Minibinder design against fungal prefoldin subunit 6

The starting design is a 69-residue minibinder that lays its sixth strand along the edge of a strand in the target, fungal prefoldin subunit 6. All structures and effects described here are computed, and none has been confirmed by experiment.

Target sequence: MSAPSVDLQAASAEYQKLQLELANTIEGRQRLEAQLSENEAVKKEFEQLTQENTVYKLLGPVLVKQDQADAKANVNKRLEFIQSEIKRLEGQLKELQSKQEKKKQEVGF

Starting design: PSIVSVAGDDIRVYIQYGDYQIEIEIRDGRVVVYTRDDDRPPIYVKVLKANNDDDDDLVWVIVGPYDDD

The predicted pose of the binder on its target:
């Protein structure tokens, strides 16, 4: 029949913990994907800059004029960081999904 | 350089562009641009906002003498 109730409660708790970790990781990836889209739009706008355009960056309460090359480099560096973080979370998702599947088989869900 | 006045949820920024003074208000994701009433050709102002995980907003402002078409 079923395993002792103590074993079922412990296994169910671990399965629920994995579900929470998976949900949190998915949410984190979604936030990074939104950040990626926003910064890609900034990069696209920067590619259309001319010498007649002036670029400012908000630093605290002040807009500070930026060199266009420095502004472009800043956005590219941020995009690289965001993309790296998304790739890391994709790896975590694969690991959590594998653990969830194994635990599901162990507890019969 | 710019002078910024922050009040409540609003960000208010003043920019000297050539001989013109431009006031930019950023309010609840909305951007409102004011210039002095004069007869000079229109300038454009574009505000680009990208949020960060650490709650810092990254805001870029582009000013130019033309539309961005």
């Amino acid at each position: 029949m079923s395993a002792p109730s103590v074993d079922l409660q412990a296994a169910s708790a671990e399965y629920q913990k994995l579900q929470l970790e998976l949900a949190n990781t998915i949410e984190g990836r979604q936030r990074l994907e939104a950040q990626l889209s926003e910064n890609e739009a900034v990069k696209k706008e920067f590619e259309q800059l001319t010498q007649e355009n002036t670029v400012y960056k908000l630093l605290g309460p002040v807009l500070v004029k930026q060199d266009q090359a420095d502004a472009k480099a800043n956005v590219n560096k941020r995009l690289e960081f965001i993309q790296s973080e998304i790739k890391r979370l994709e790896g975590q998702l694969k690991e959590l999904q594998s653990k969830q599947e194994k635990k599901k088989q162990e507890v019969g869900f | 350089p710019s002078i910024v006045s922050v009040a409540g949820d609003d960000i208010r920024v003043y920019i000297q562009y050539g001989d013109y003074q431009i006031e930019i208000e950023i309010r609840d994701g909305r951007v409102v641009v004011y210039t002095r009433d004069d007869d000079r050709p229109p300038i454009y102002v574009k505000v680009l906002k990208a949020n960060n995980d650490d709650d810092d907003d990254l805001v870029w402002v582009i000013v130019g003498p033309y539309d961005d078409d």

Binder Val59, Val61 and Val63 form backbone hydrogen bonds with target Leu58, Tyr56 and Thr54, respectively. Between them, binder Trp60 and Ile62 point toward the target's helices, both reaching target Phe46. The binder's first two strands cover target Tyr56, Pro61 and Leu63, while its fifth strand and the following loop run along the helix bearing target Glu38, Val42 and Glu45.

1. Ile62Met weakens predicted binding, so the starting design remains the running best. Binder Ile62, on the pairing strand, rests against target Phe46, Leu49 and Asn53. Methionine keeps the first two but trades Asn53 for Glu45. A flexible, unbranched chain probably fits here less snugly than isoleucine, whose branching also suits a strand.

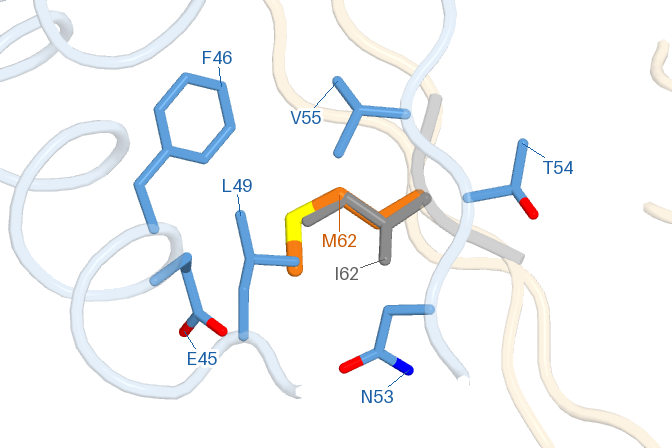
Ile62Met near target Glu45, Phe46, Leu49 and Asn53, with the old side chain in gray, the new one in orange and target residues in blue. In every panel, a dashed line is a polar contact in that particular model; the text goes by what most predictions agree on, which may be fewer bonds.

2. Val59Tyr gives stronger predicted binding and becomes the running best. Like valine, the tyrosine pairs through its backbone with target Leu58 and lies against that side chain, which its ring may cover more fully. Nearby, binder Asp57 gains a backbone hydrogen bond with target Gly60, extending the pairing, and binder Val13 and Leu58 reach target Leu58 and Leu59, respectively. A few contacts lapse, including the hydrogen bond from binder Ser2 to target Leu63.

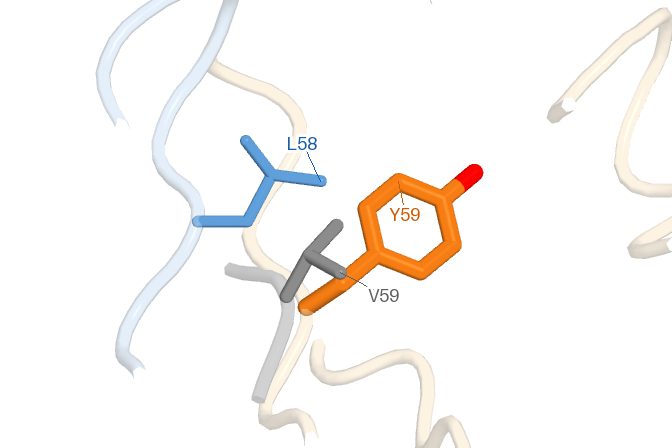
Val59Tyr beside target Leu58.

3. With Ile62His, predicted binding is far weaker, and the mutation is dropped. Histidine hydrogen-bonds to target Glu45 and Asn53 and still touches Leu49, but it loses isoleucine's contact with Phe46. The new polar bonds apparently cannot make up for a poorer fit against the hydrophobic part of this site.

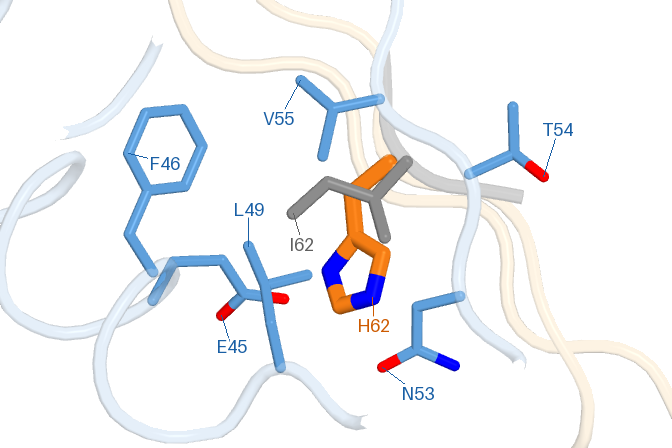
Ile62His among target Glu45, Phe46, Leu49 and Asn53.

4. Leu48Phe leaves predicted binding about the same and is not kept. On the binder's fifth strand, either side chain lies against target Val42 and Glu45. The ring finds no new partner, which suggests that leucine already covers what this helix surface offers.

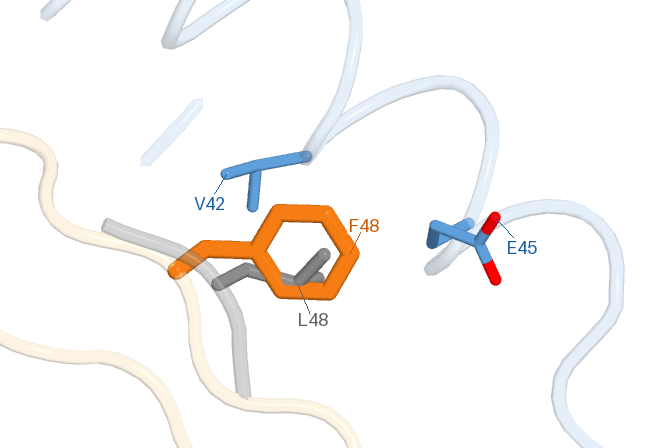
Leu48Phe against target Val42 and Glu45.

5. Asn52Gln makes no appreciable difference to predicted binding, and the running best stands. Binder Asn52, in the loop before the pairing strand, only grazes target Gln35 and Arg78. The longer glutamine settles against Arg78, but such a contact between flexible polar side chains seems to be worth little.

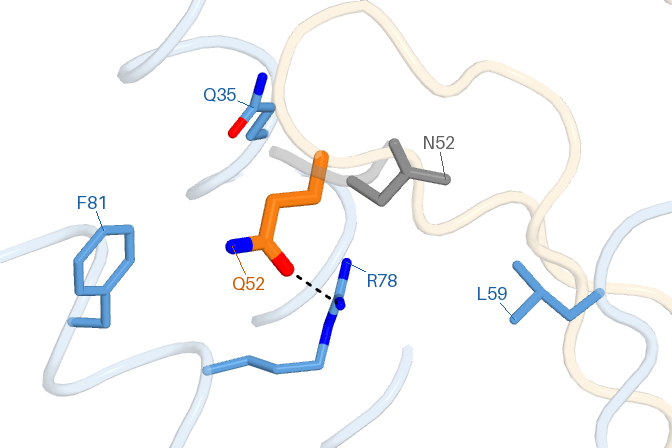
Asn52Gln near target Gln35 and Arg78.

6. For Trp60Ile, predicted binding is about level with the running best, which keeps its tryptophan. Binder Trp60 fills a pocket between the target's strand and helices, lined by Val42, Phe46, Val55, Lys57, Ala71, Asn74 and Val75. In the mutant the binder shifts, and Ile60 instead pairs with the backbone of target Tyr56 and touches Leu63, the role binder Val61 has in the starting design. The strand appears to have slipped into another register, so the result does not show that isoleucine can fill the pocket.

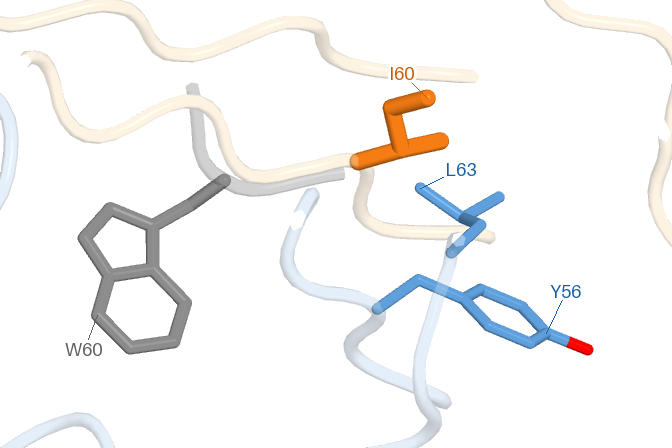
Trp60Ile with target Tyr56 and Leu63, the old binder laid onto the new pose.

7. Val61Ile strengthens predicted binding and joins Tyr59 in the running best. The contacts are the same in kind, with the backbone bonded to target Tyr56 and the side chain against its ring. Isoleucine retains valine's strand-friendly branching, and its extra carbon plausibly tightens the fit.

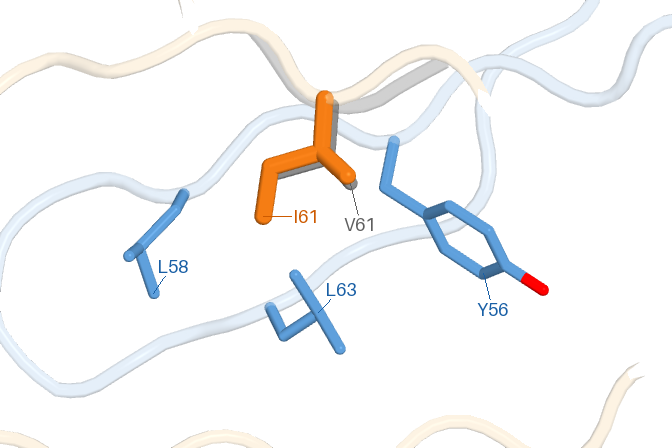
Val61Ile beside target Tyr56, Leu58 and Leu63.

8. After Lys49Ile, predicted binding is essentially unchanged, so the lysine stays. This residue on the binder's fifth strand only brushes target Glu38 in either form. Removing the positive charge has no evident cost, consistent with a position at the margin of the interface.

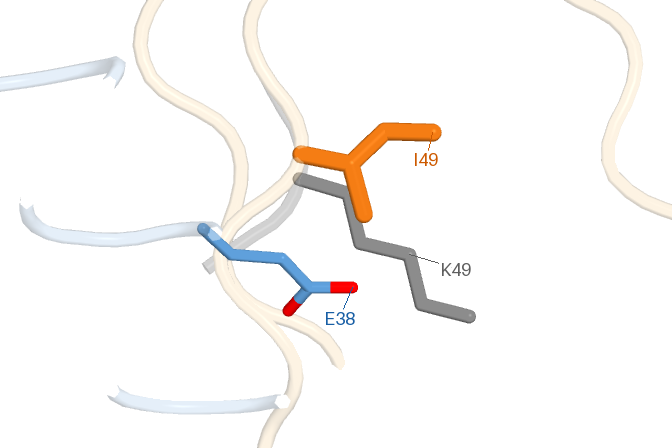
Lys49Ile near target Glu38.

9. Asn51Glu+Trp60Gln makes predicted binding far weaker, and neither mutation is kept. Binder Glu51 gains a backbone hydrogen bond to target Glu38, where asparagine made only glancing contact. Of the pocket that tryptophan filled, Gln60 reaches just target Phe46, and the bond between binder Asp57 and target Gly60 is lost. A smaller, polar residue in the pocket is the likely cause, although the added negative charge near target Glu38 may also contribute.

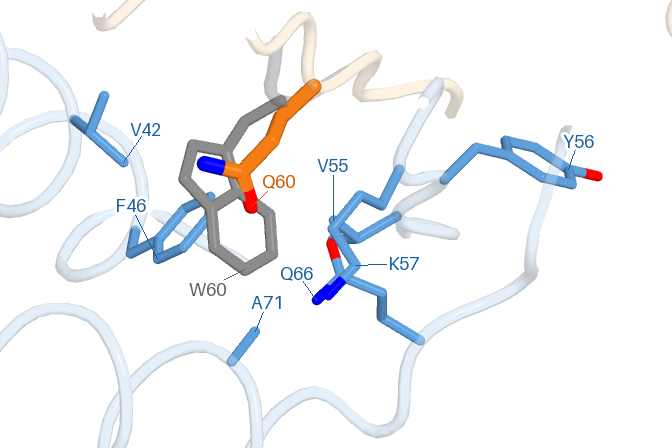
Trp60Gln amid target Val42, Phe46, Val55, Lys57 and Ala71.

10. Leu58Ile has little effect on predicted binding and is set aside. Binder Leu58, at the start of the pairing strand, touches target Lys57, Leu59 and Arg78. Isoleucine keeps the first two and lets go of Arg78, as does the backbone of binder Ala50. Those contacts with the arginine appear dispensable in this mutant.

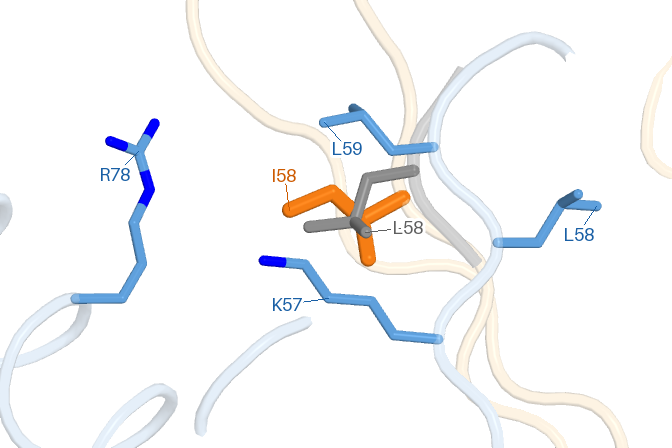
Leu58Ile with target Lys57, Leu59 and Arg78.

11. Predicted binding is far weaker with Ile61Arg, which is discarded. The mutant cannot be placed reliably on the target, so there are no new contacts to interpret. Binder Ile61 lies against target Tyr56 in the middle of the strand pairing, and a long, charged side chain is probably hard to accommodate on this hydrophobic face.

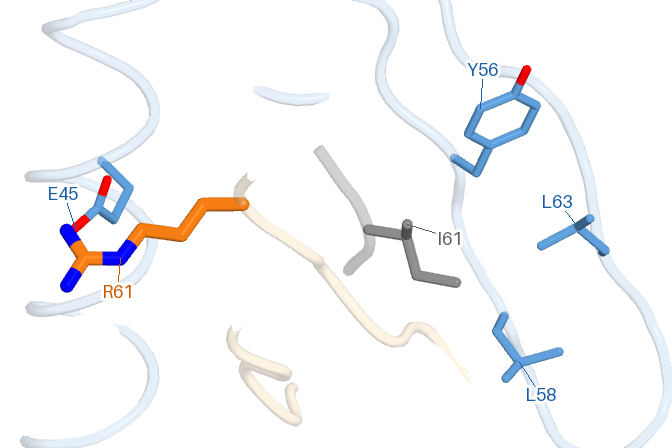
Ile61Arg near target Tyr56, Leu58 and Leu63, the mutant laid onto the earlier design's pose.

12. Asn52Leu+Leu58Ile yields much the same predicted binding, and the running best is unchanged. Binder Leu52 leans on target Arg78 and forms a backbone hydrogen bond to Gln35. Binder Ile58 again gives up Arg78, and the bond between binder Asp57 and target Gly60 disappears. Since Leu58Ile alone is also neutral, a hydrophobic residue at loop position 52 seems to add little.

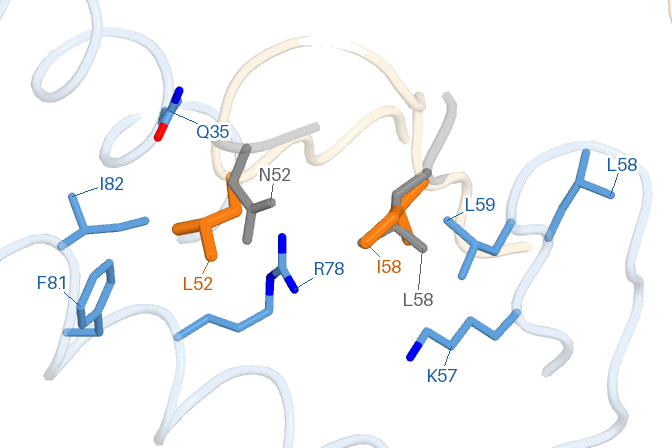
Asn52Leu+Leu58Ile near target Gln35, Lys57, Leu59 and Arg78.

13. Asn51Ala neither strengthens nor weakens predicted binding noticeably and is not carried forward. Where asparagine skims the target, alanine touches target Gln35 and makes backbone hydrogen bonds to Glu38 and Arg78. Binder Ala50 loses its own bond to Arg78, so the loop may simply be exchanging one weak hold for another.

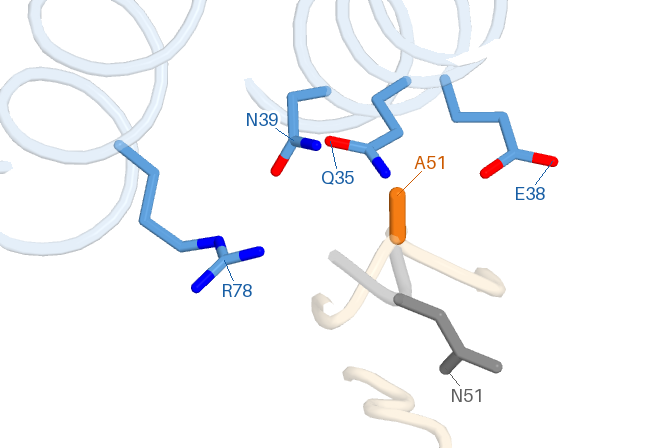
Asn51Ala near target Gln35, Glu38 and Arg78.

14. Ser2Ala+Val63Ile produces stronger predicted binding, and both mutations enter the running best. On the binder's first strand, Ala2 largely withdraws from target Leu63, which serine touched. Binder Ile63 keeps valine's backbone pairing with target Thr54 and its contact with Tyr56, and adds a backbone hydrogen bond to Asn53. A better-seated end of the pairing strand is a plausible explanation, but neither mutation is tested alone.

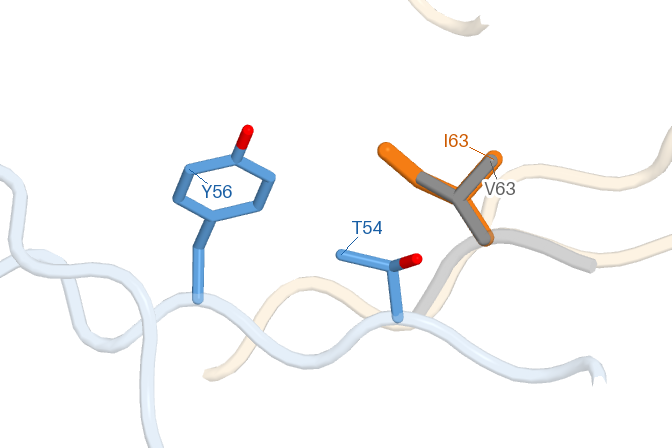
Val63Ile beside target Thr54 and Tyr56.

15. Leu48His+Ile61Ala weakens predicted binding, and the pair is dropped. Binder His48 still lies against target Val42 and Glu45, though it is more polar than leucine. Binder Ala61 retains the backbone bond to target Tyr56 but is too short to reach the ring, and binder Ile63 loses its bond to target Asn53. The lost ring contact would fit the earlier results at position 61, yet the histidine could share responsibility.

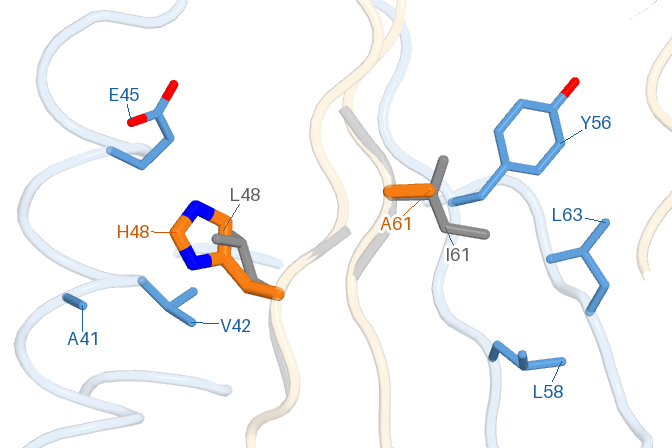
Leu48His+Ile61Ala with target Val42, Glu45 and Tyr56.

16. With Ile15Met, predicted binding holds steady, and the isoleucine is retained. Both residues reach from the binder's second strand to target Tyr56 and Leu63. Neighboring contacts reshuffle, with binder Tyr17 moving its hydrogen bond from target Glu52 to Thr54. This position seems more forgiving of a flexible hydrophobic chain than position 62.

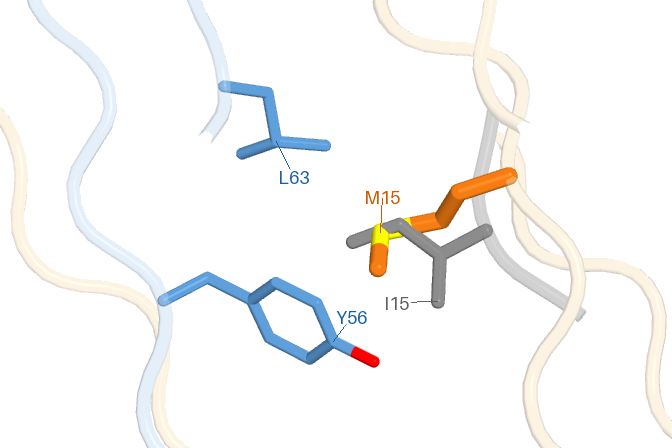
Ile15Met against target Tyr56 and Leu63.

17. Leu58Val+Tyr59Gln results in weaker predicted binding and is not adopted. Binder Val58 keeps target Lys57 and Leu59 but loses Arg78, as isoleucine does without penalty. Binder Gln59 preserves the backbone pairing but no longer covers the side chain of target Leu58, and binder Ile61 loses its contact with the target's Tyr56 ring. Reduced hydrophobic cover on this face is the likelier cause, though the two mutations are not separated.

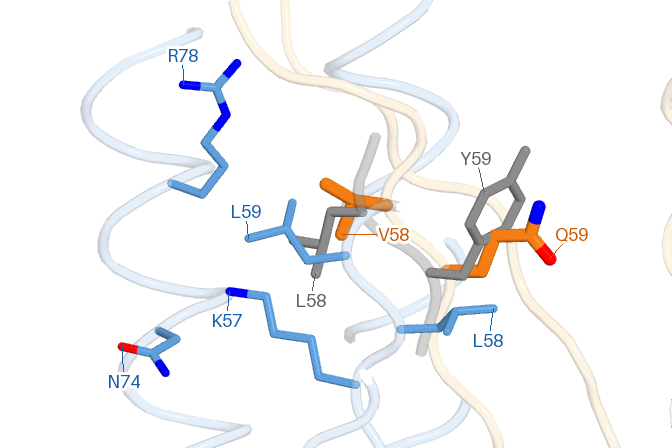
Leu58Val+Tyr59Gln near target Lys57, Leu58, Leu59 and Arg78.

18. For Val13Leu+Ile62Pro, predicted binding is far weaker, and both are rejected. No dependable bound structure emerges. In the running best, binder Val13 touches target Leu58 and Leu63, while binder Ile62 sits in the pairing strand against target Phe46. Proline lacks a backbone amide hydrogen and tends to disrupt strands, making it the main suspect, although Leu13 is untested on its own.

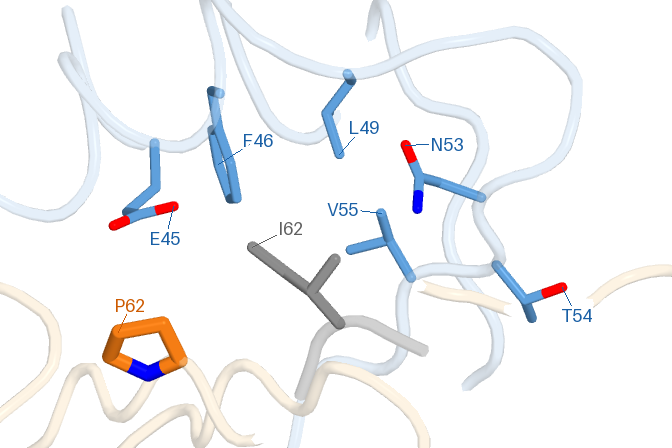
Ile62Pro near target Phe46, Leu49 and Asn53, the mutant laid onto the earlier design's pose.

19. Asn51Lys+Trp60Leu leaves predicted binding far weaker, so the running best stays. Binder Lys51 makes a backbone hydrogen bond to target Arg78. Binder Leu60 touches target Val42, Phe46 and Lys57 but falls short of Val55, Gln66, Ala71 and Asn74, and the bond from binder Asp57 to target Gly60 is lost again. When the binder stays in this pose, even a hydrophobic substitute seems too small for the pocket, though a cost from the lysine cannot be excluded.

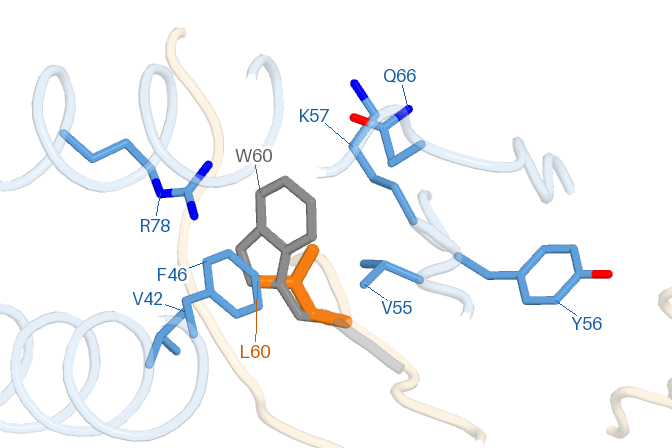
Trp60Leu amid target Val42, Phe46, Val55, Lys57 and Gln66.

The best design overall is mutant 14, which carries Ser2Ala+Val59Tyr+Val61Ile+Val63Ile. Its predicted binding is far stronger than that of the starting design, and its interface is modelled with confidence.

Final design: PAIVSVAGDDIRVYIQYGDYQIEIEIRDGRVVVYTRDDDRPPIYVKVLKANNDDDDDLYWIIIGPYDDD

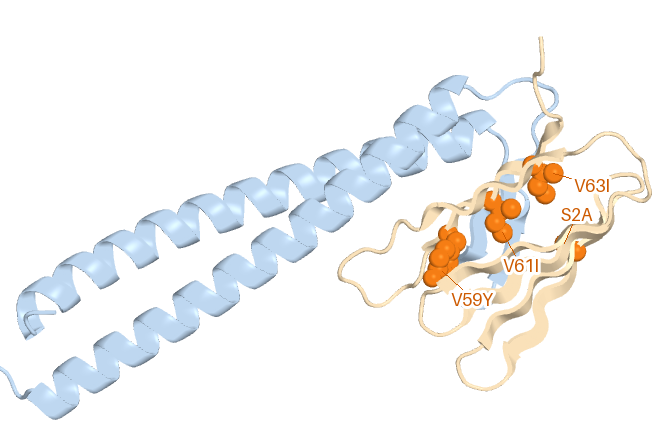
The whole final complex, with the target in pale blue, the binder in pale orange and the side chains that differ from the start as orange spheres.

For this target, the predictions favor an unbroken binder strand, from position 58 to 63, paired with the target's edge between Thr54 and Gly60. One face wants substantial hydrophobic side chains: tyrosine at 59 over target Leu58, and isoleucine at 61 and probably 63 against target Tyr56, backed by hydrophobic residues at binder 13 and 15. On the other face, the predictions favor isoleucine at 62 against target Phe46 and Leu49, and tryptophan at 60 in the pocket around target Val42, Phe46 and Val55. The only replacement for that tryptophan that holds its level comes with a different pose.

Binder positions 48, 49, 51 and 52 tolerate some substitutions but show no predicted gain from them. The changes to avoid are arginine at 61 and histidine or methionine at 62. On the less direct evidence of double mutants, the predictions also disfavor proline in the pairing strand, glutamine at 59 or 60, leucine at 60 and alanine at 61.